Q: What are the two proteins, and how does the starting design sit?
The target, an asymmetrical bis(5'-nucleosyl)-tetraphosphatase from Candidatus Peregrinibacteria: MAREHSAGIIVFRRVRDKQLYLILHYQAGHWGFPKGHIEFEETDKEAATREVAEETGIYSIDIDDNFHEELKYMFTDGDHKILKTVTFFLGETNQEEVTLSKEHKDYKWLPFNFAYKTVTFESTKELLRKADDYLNSQSDGNL
The starting 69-residue minibinder: GLSEEERKELEEFLELAQRALKALEEKGEKAGPKKVGFQPSDDGIEYFTYEEFVAQVKEYIAEIEEELQ

The two are predicted to dock like this:
Amino acid sequence: MAREHSAGIIVFRRVRDKQLYLILHYQAGHWGFPKGHIEFEETDKEAATREVAEETGIYSIDIDDNFHEELKYMFTDGDHKILKTVTFFLGETNQEEVTLSKEHKDYKWLPFNFAYKTVTFESTKELLRKADDYLNSQSDGNL
Amino acid sequence: GLSEEERKELEEFLELAQRALKALEEKGEKAGPKKVGFQPSDDGIEYFTYEEFVAQVKEYIAEIEEELQ
């Protein structure tokens, strides 16, 4: 079986001490985070940053140094069975404006509870919960 | 042969596929791709019949088990 590796970012903004998460509506019908394939000699962070910029027009992201999570799933591309891993980082932006690529139909900035309901796959919901728990634990350290 | 890291990764995918199959068998057509850790396509949800989806998951399990041996 073939193996594939992509990288992405859980992108958020802070508004009045609340995290708003960027959730994208893919042409294929699901809601999720921006991600894409690692290109020639990119690190995971470089690929994730490039893919977010390409898919959303967001270029100013402060990536958290201590958060990364893996999402695993399987799919078939033609006759080929693929085992896929996606490394997700967590990143803050102050950019509200989004310019979507053609791969996406829509986007939303949502607080955790609505973002959780909106993302399509259970594994993506679990990833979002981990990110939100992480961010909330970090607010205690700011004191 | 498989490295320890490659074996561990395949075992993680095997567990994922086995949980997906169990969920499909317990819930039938109501399980759907959204509720299992298995995506029919890289970009989203492809349209499989229930029977096609179960068959795909079983094939993944069999192929992973073969590689682990």

A: All structures and binding effects here are computed by a model, with none measured at the bench. The binder lays two helices, a strand and a loop against a site made mostly of strands. Its Phe13, Leu16, Ala17, Phe38 and Tyr60 gather around target Lys72, Met74 and Leu83, while its acidic residues pair with target Arg3, Lys35, Lys72, Lys81 and Lys84. Each mutant alters the binder and is compared with the running best, initially this design.

Q: In the first helix, Phe13 rests on target Lys72, Leu83 and Lys84, and Leu16 on target Lys72 and Met74. What does Phe13Tyr + Leu16Asp do?

A: Predicted binding is sharply reduced, with no reliable placement on the target. Burying a hydroxyl or a charge in this nonpolar patch is probably costly, though either could be responsible.

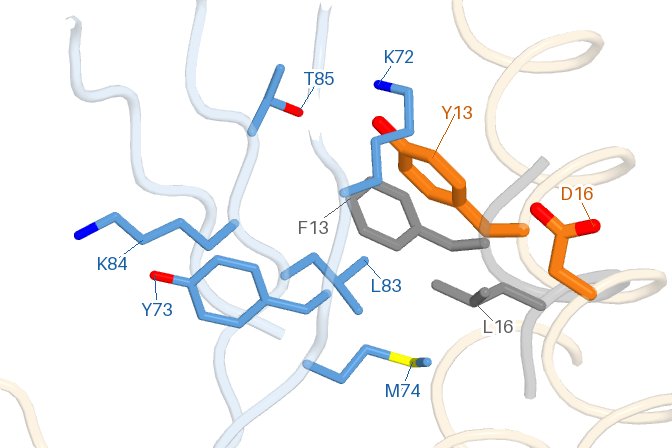
Phe13Tyr + Leu16Asp overlaid on the earlier pose near target Lys72, Met74 and Leu83, with old side chains gray, new ones orange and target residues blue. Each close-up shows one of several predicted models, with close polar atoms joined by dashes; some don't hold up in repeat predictions, and the text doesn't count them.

Q: Leu10 grazes target Arg3 and Leu83. Loop residue Asp42 forms salt bridges with target Lys35 and Lys84 and a hydrogen bond with Tyr73. What about Leu10Gln + Asp42Ala?

A: The modelled interaction gets far weaker, and the pose becomes uncertain. Alanine cannot make those polar links, a plausible cause, but the glutamine may contribute.

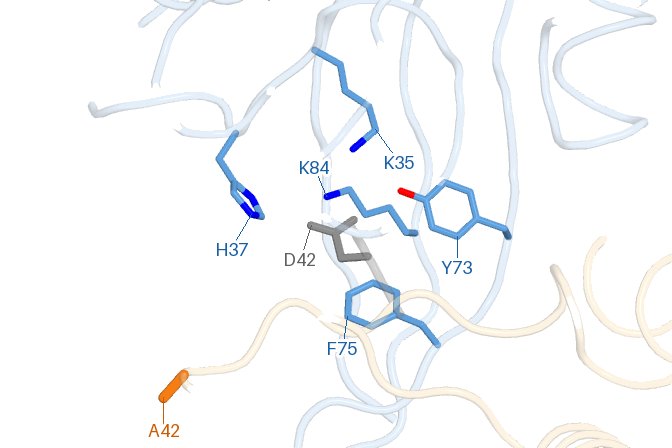
Asp42Ala overlaid on the earlier pose near target Lys35, Tyr73 and Lys84.

Q: Ile64, in the second helix, lies against target Met1. How does Leu10Asp + Ile64Arg fare?

A: Predicted affinity is much lower, and no dependable complex emerges. Both mutations put charge where nonpolar side chains may support the binder's fold as well as its interface.

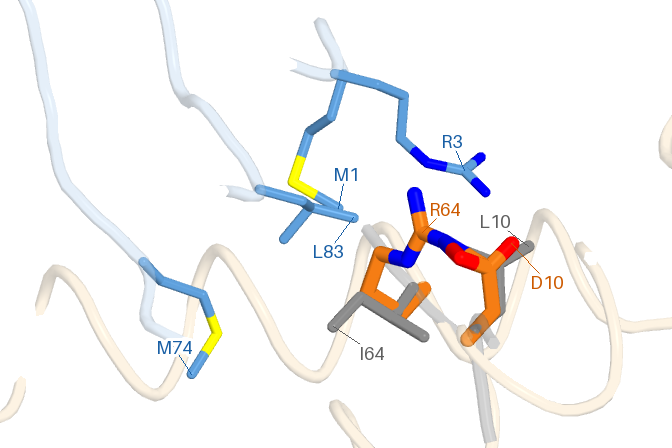
Leu10Asp + Ile64Arg overlaid on the earlier pose near target Met1, Arg3 and Leu83.

Q: Strand residue Phe38 touches target Met74. Tyr60 nestles among target Met1, Met74, Phe75, Lys81 and Leu83, hydrogen-bonding to Thr76 and the nearby backbone. What comes of Phe38Lys + Tyr60Phe?

A: Predicted binding is essentially unchanged, so the starting design stays. Lys38 finds no lasting partner, while Phe60 keeps the packing without the hydrogen bonds. The hydroxyl seems dispensable, though opposing effects could be cancelling.

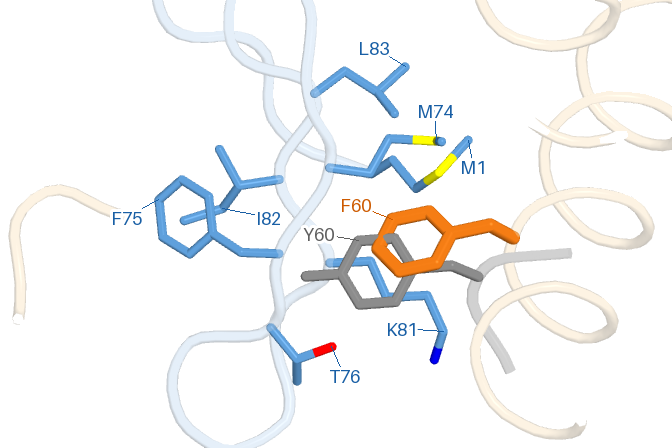
Tyr60Phe among target Met1, Met74, Phe75, Thr76 and Leu83.

Q: Loop residue Ile45 brushes target Ala28, Thr120 and Phe121, and Glu46 has no consistent contact. What happens with Ile45Pro + Glu46Gln?

A: The modelled interaction gets stronger, making this the running best. Pro45 settles against target Phe121, and Gln46 lightly meets target Thr76. A stiffer loop or the removal of a negative charge could explain the gain.

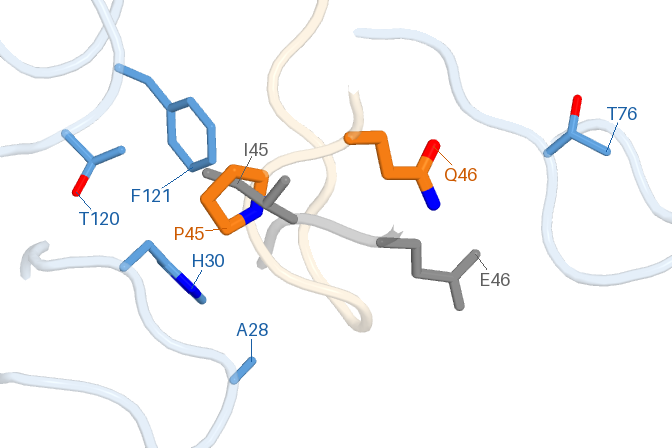
Ile45Pro + Glu46Gln near target Ala28, Thr76 and Phe121.

Q: Glu12 forms a salt bridge with target Lys72, close to Glu70, and Ser41 leans on target Phe75. What about Glu12Arg + Ser41Asp?

A: The pair is predicted to be very harmful, leaving the binder without a settled position. Arginine would face a like-charged lysine and aspartate would press a charge against an aromatic ring, so both are suspects.

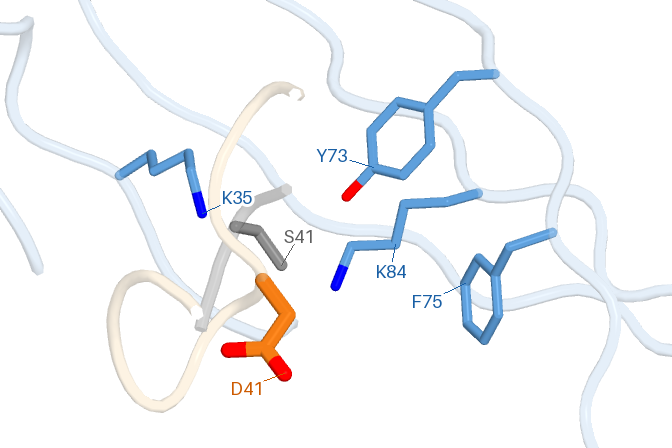
Ser41Asp near target Lys35, Tyr73, Phe75 and Lys84.

Q: Val57, in the second helix, has no regular contact with the target. What does Val57Phe do?

A: Predicted affinity is far lower, with no trustworthy pose. The contacts do not explain this; perhaps the ring disturbs the binder's own packing in these surroundings.

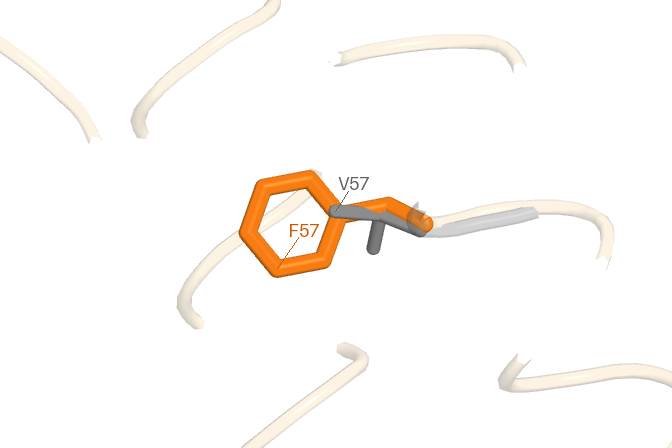
Val57Phe overlaid on the earlier pose, with no target residue close enough to draw.

Q: Gln39 now only skims target Phe75 and Phe121, and Ser41 still touches that Phe75. And Gln39Phe + Ser41Trp?

A: Predicted binding is greatly reduced, and the model cannot place the binder with confidence. Two bulky rings may be more than this stretch can accommodate.

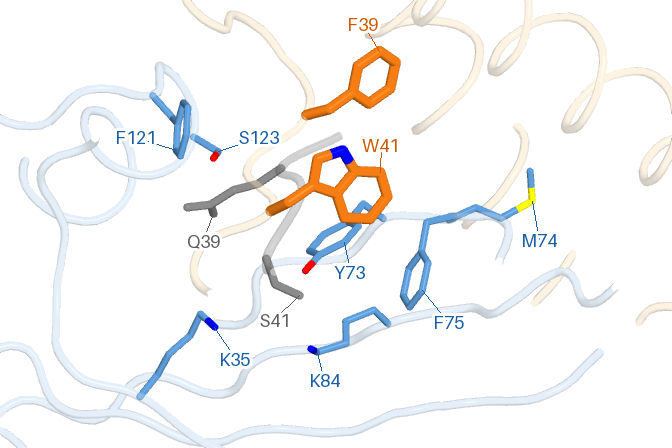
Gln39Phe + Ser41Trp near target Tyr73, Phe75 and Phe121.

Q: Tyr60 still hydrogen-bonds to target Thr76 and the backbone there, amid Met1, Met74, Phe75 and Lys81. What about Tyr60Phe alone?

A: Predicted binding is improved, and the mutation joins the running best. Phe60 gives up the hydrogen bonds but regains contact with target Leu83, while binder Gln56 bonds to target Thr76. This largely nonpolar pocket apparently suits a plain ring. The earlier neutral result may reflect the accompanying Lys38 or the different background.

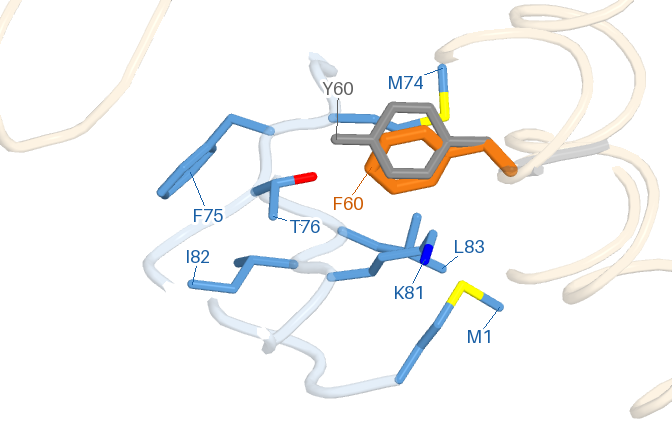
Tyr60Phe beside target Met74, Phe75, Thr76, Lys81 and Leu83.

Q: Phe13 lies across target Lys72, Met74, Leu83 and Lys84. How does Phe13Glu fare?

A: The modelled interaction gets much weaker, with no convincing pose. Despite the nearby lysines, the site probably wants a ring against their hydrocarbon stems and the leucine, which glutamate cannot supply.

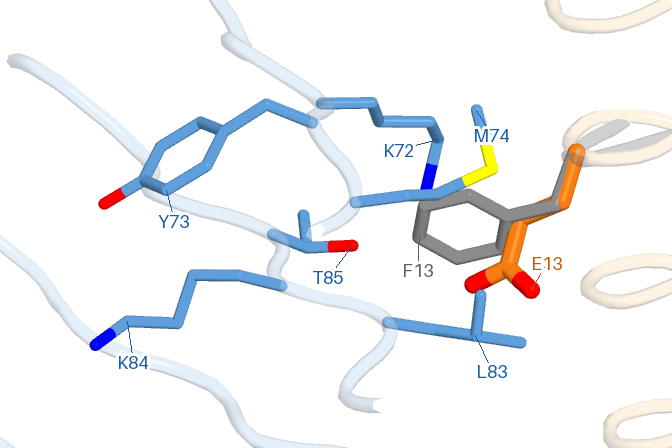
Phe13Glu overlaid on the earlier pose near target Lys72, Leu83 and Lys84.

Q: Gln56 hydrogen-bonds to target Thr76, while Val57 remains out of contact. What comes of Gln56Phe + Val57Phe?

A: Predicted affinity is higher, and both enter the running best. Phe56 lies on target Met74 and Phe75, while Phe57 has no stable contact. Binder Glu59 loses its salt bridge to target Lys81, a loss the added nonpolar packing seems to outweigh. Since Val57Phe alone was predicted to be very harmful, its effect apparently depends on neighbours such as Phe56 and Phe60.

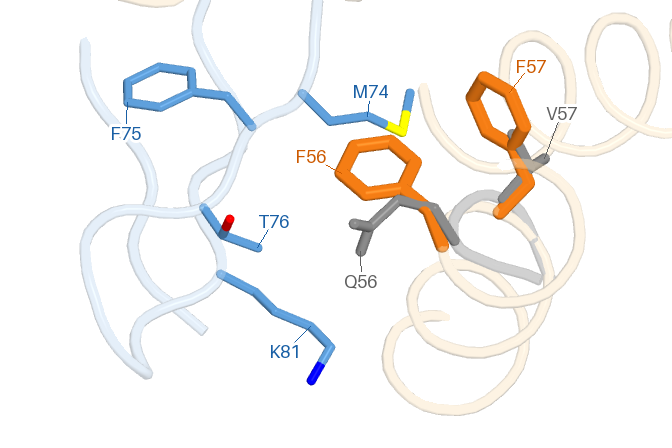
Gln56Phe + Val57Phe near target Met74, Phe75 and Thr76.

Q: Loop residue Asp43 sits near the like charge of target Asp77, and Phe56 covers target Met74 and Phe75. What about Asp43Ala + Phe56Lys?

A: This mutant is predicted to be severely harmful and has no well-defined placement. Alanine should ease the repulsion, so a lysine on the nonpolar patch is the likelier cause, though it is not isolated.

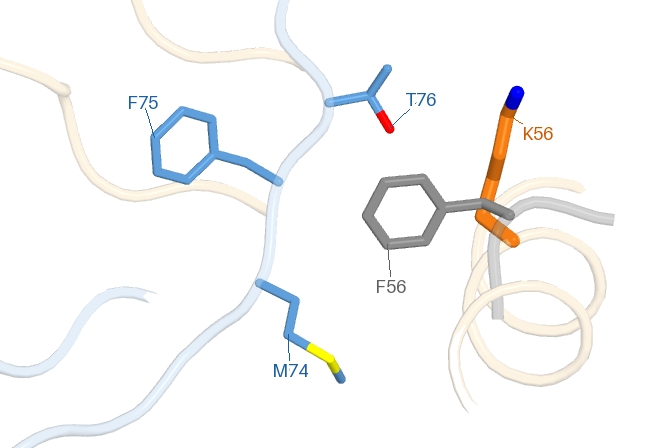
Phe56Lys near target Met74, Phe75 and Thr76.

Q: The binder's own Lys35, in a loop, has no persistent contact, and Pro45 rests on target Phe121. What does Lys35Pro + Pro45Ile do?

A: Predicted binding is about unchanged, and the running best stands. Pro35 stays clear of the target, Ile45 meets target His30, and binder Gln39 loses its hydrogen bond to the backbone of target Met74. Proline seems not to be essential at position 45.

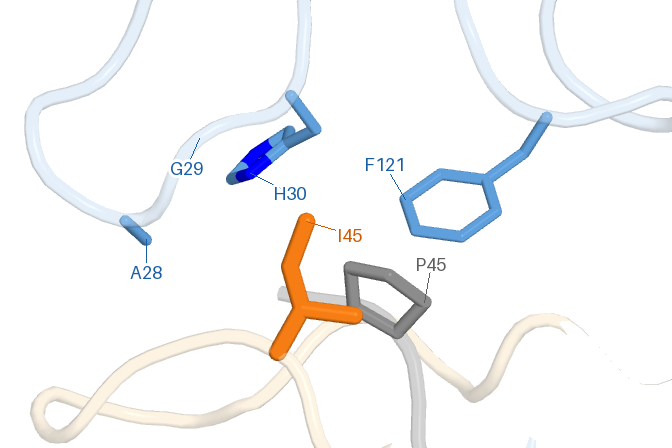
Pro45Ile near target Ala28, His30 and Phe121.

Q: Leu10 now lies against target Arg3, and Gln39 hydrogen-bonds to the backbone of target Met74. And Leu10Val + Gln39Met?

A: The modelled interaction gets weaker. Val10 only grazes target Arg3, and Met39 just reaches target Met74, without the hydrogen bond. Either loosened contact could account for the decline.

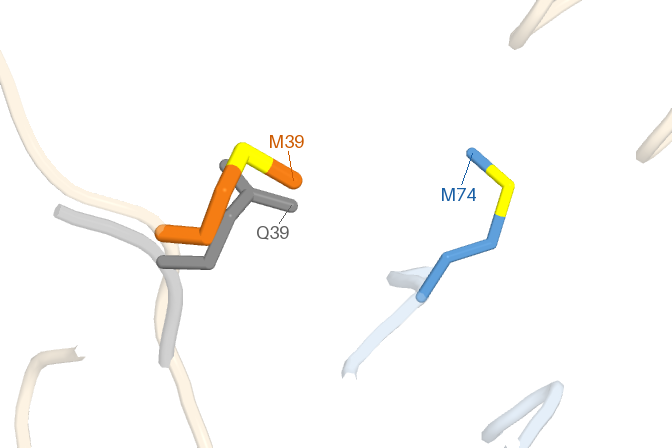
Gln39Met beside target Met74.

Q: Phe13 touches target Lys72, Tyr73, Leu83 and Lys84, and Gln46 hydrogen-bonds to the backbone of target Thr76. How does Phe13Leu + Gln46Ser fare?

A: Predicted affinity is much lower, and the pose is unresolved. Leucine may underfill the space left by the ring, and serine may be too short for the hydrogen bond.

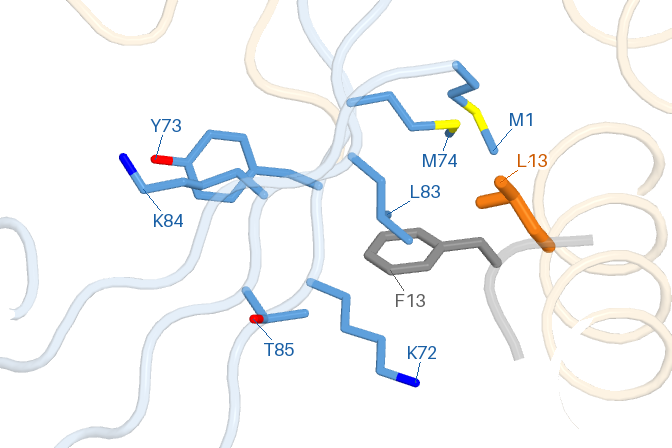
Phe13Leu near target Lys72, Tyr73, Leu83 and Lys84.

Q: With Phe56 lying on target Met74 and Phe75, what happens with Phe56Leu?

A: Predicted binding is reduced. Leu56 loses both contacts and merely brushes target Thr76, and the return of binder Glu59's salt bridge to target Lys81 does not compensate. The ring's reach and flat face probably matter beyond simple greasiness.

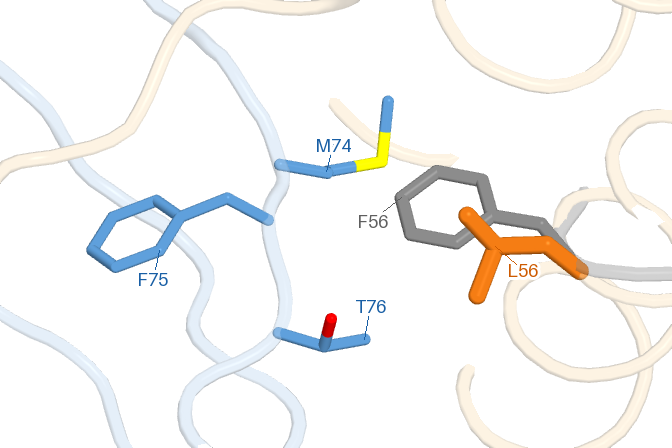
Phe56Leu near target Met74, Phe75 and Thr76.

Q: Leu10 rests against target Arg3. What about Leu10Ile?

A: It is predicted to be harmful. Ile10 keeps that contact and binder Glu6 gains a salt bridge to the same arginine, so the contacts offer no explanation. Branching near the backbone may suit the helix less well, which would also apply to valine.

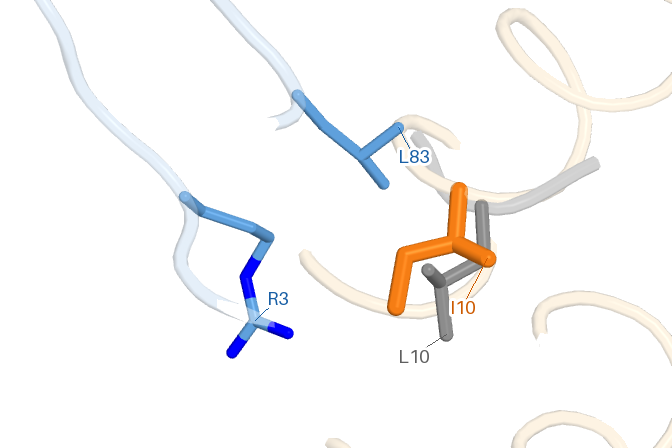
Leu10Ile near target Arg3 and Leu83.

Q: Phe38 now touches target Phe121, and Asp43 remains close to target Asp77. What comes of Phe38Ile + Asp43Leu?

A: The modelled interaction gets stronger, giving a new running best. Ile38 keeps its contact, Leu43 lies against target Phe75 and Asp77, and binder Phe57 now reaches target Met74. Trading repulsion for packing is a plausible reason, although Ile38 may share the credit.

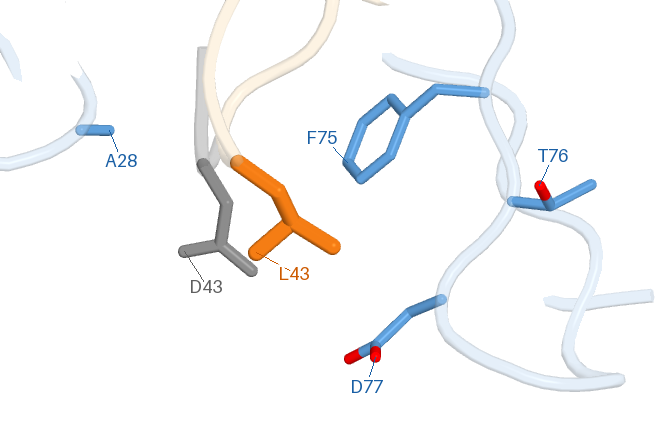
Asp43Leu near target Phe75, Thr76 and Asp77.

Q: Phe13 still sits on target Lys72, Tyr73, Leu83 and Lys84, while Gln46 skims target Thr76. What does Phe13Arg + Gln46Glu do?

A: Predicted binding is drastically reduced, with no credible pose. Arginine would bring a positive charge between two target lysines, and restoring the acid at position 46 may add to the cost.

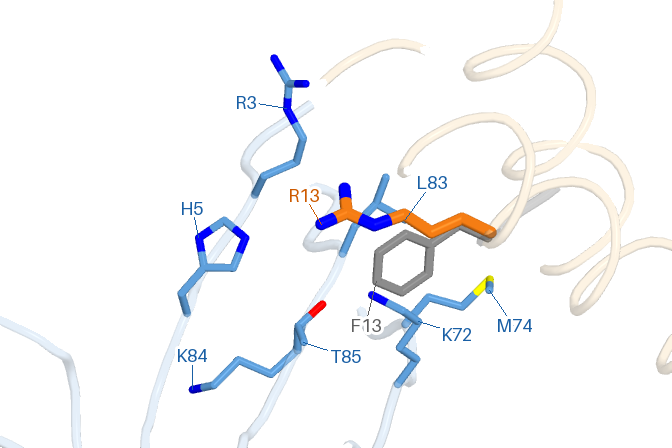
Phe13Arg overlaid on the earlier pose near target Lys72, Leu83 and Lys84.

Q: Which design comes out best overall?

A: The one carrying Phe38Ile + Asp43Leu + Ile45Pro + Glu46Gln + Gln56Phe + Val57Phe + Tyr60Phe. Its predicted affinity is far higher than the starting design's, and its interface is modelled with confidence.
Its sequence: GLSEEERKELEEFLELAQRALKALEEKGEKAGPKKVGIQPSDLGPQYFTYEEFVAFFKEFIAEIEEELQ

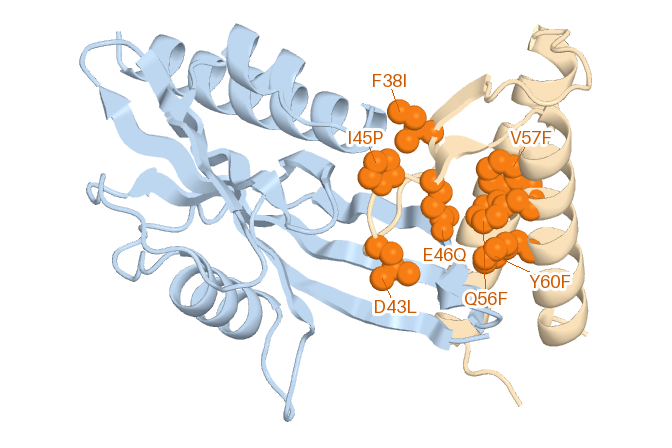
The whole final complex, with the target pale blue, the binder pale orange and side chains that differ from the start as orange spheres.

Q: What does this target want from a binder?

A: The predictions favor nonpolar cover over target Met74, Phe75 and Leu83. That means phenylalanine at binder positions 13, 56 and 60, supported by Leu16, Ala17, Ile64 and, in this setting, Phe57. They also favor leucine at position 10, and the best design uses Leu43 beside target Asp77, with Ile38, Pro40 and Pro45 against target Phe121.

Around that core, the favored designs keep acids facing basic target residues: Glu6 with Arg3, Glu12 with Lys72, Asp42 with Lys35 and Lys84, and Glu63 with Lys81. Binder Gln39 adds a hydrogen bond to the target's backbone.

The predictions argue against charges in the nonpolar patch, smaller replacements for the rings at 13 and 56, disrupting the salt bridges at 12 and 42, and bulky rings at 39 and 41 together. Much of this rests on paired mutations, so the firmest single-position evidence is for Leu10, Phe13, Phe56 and Phe60.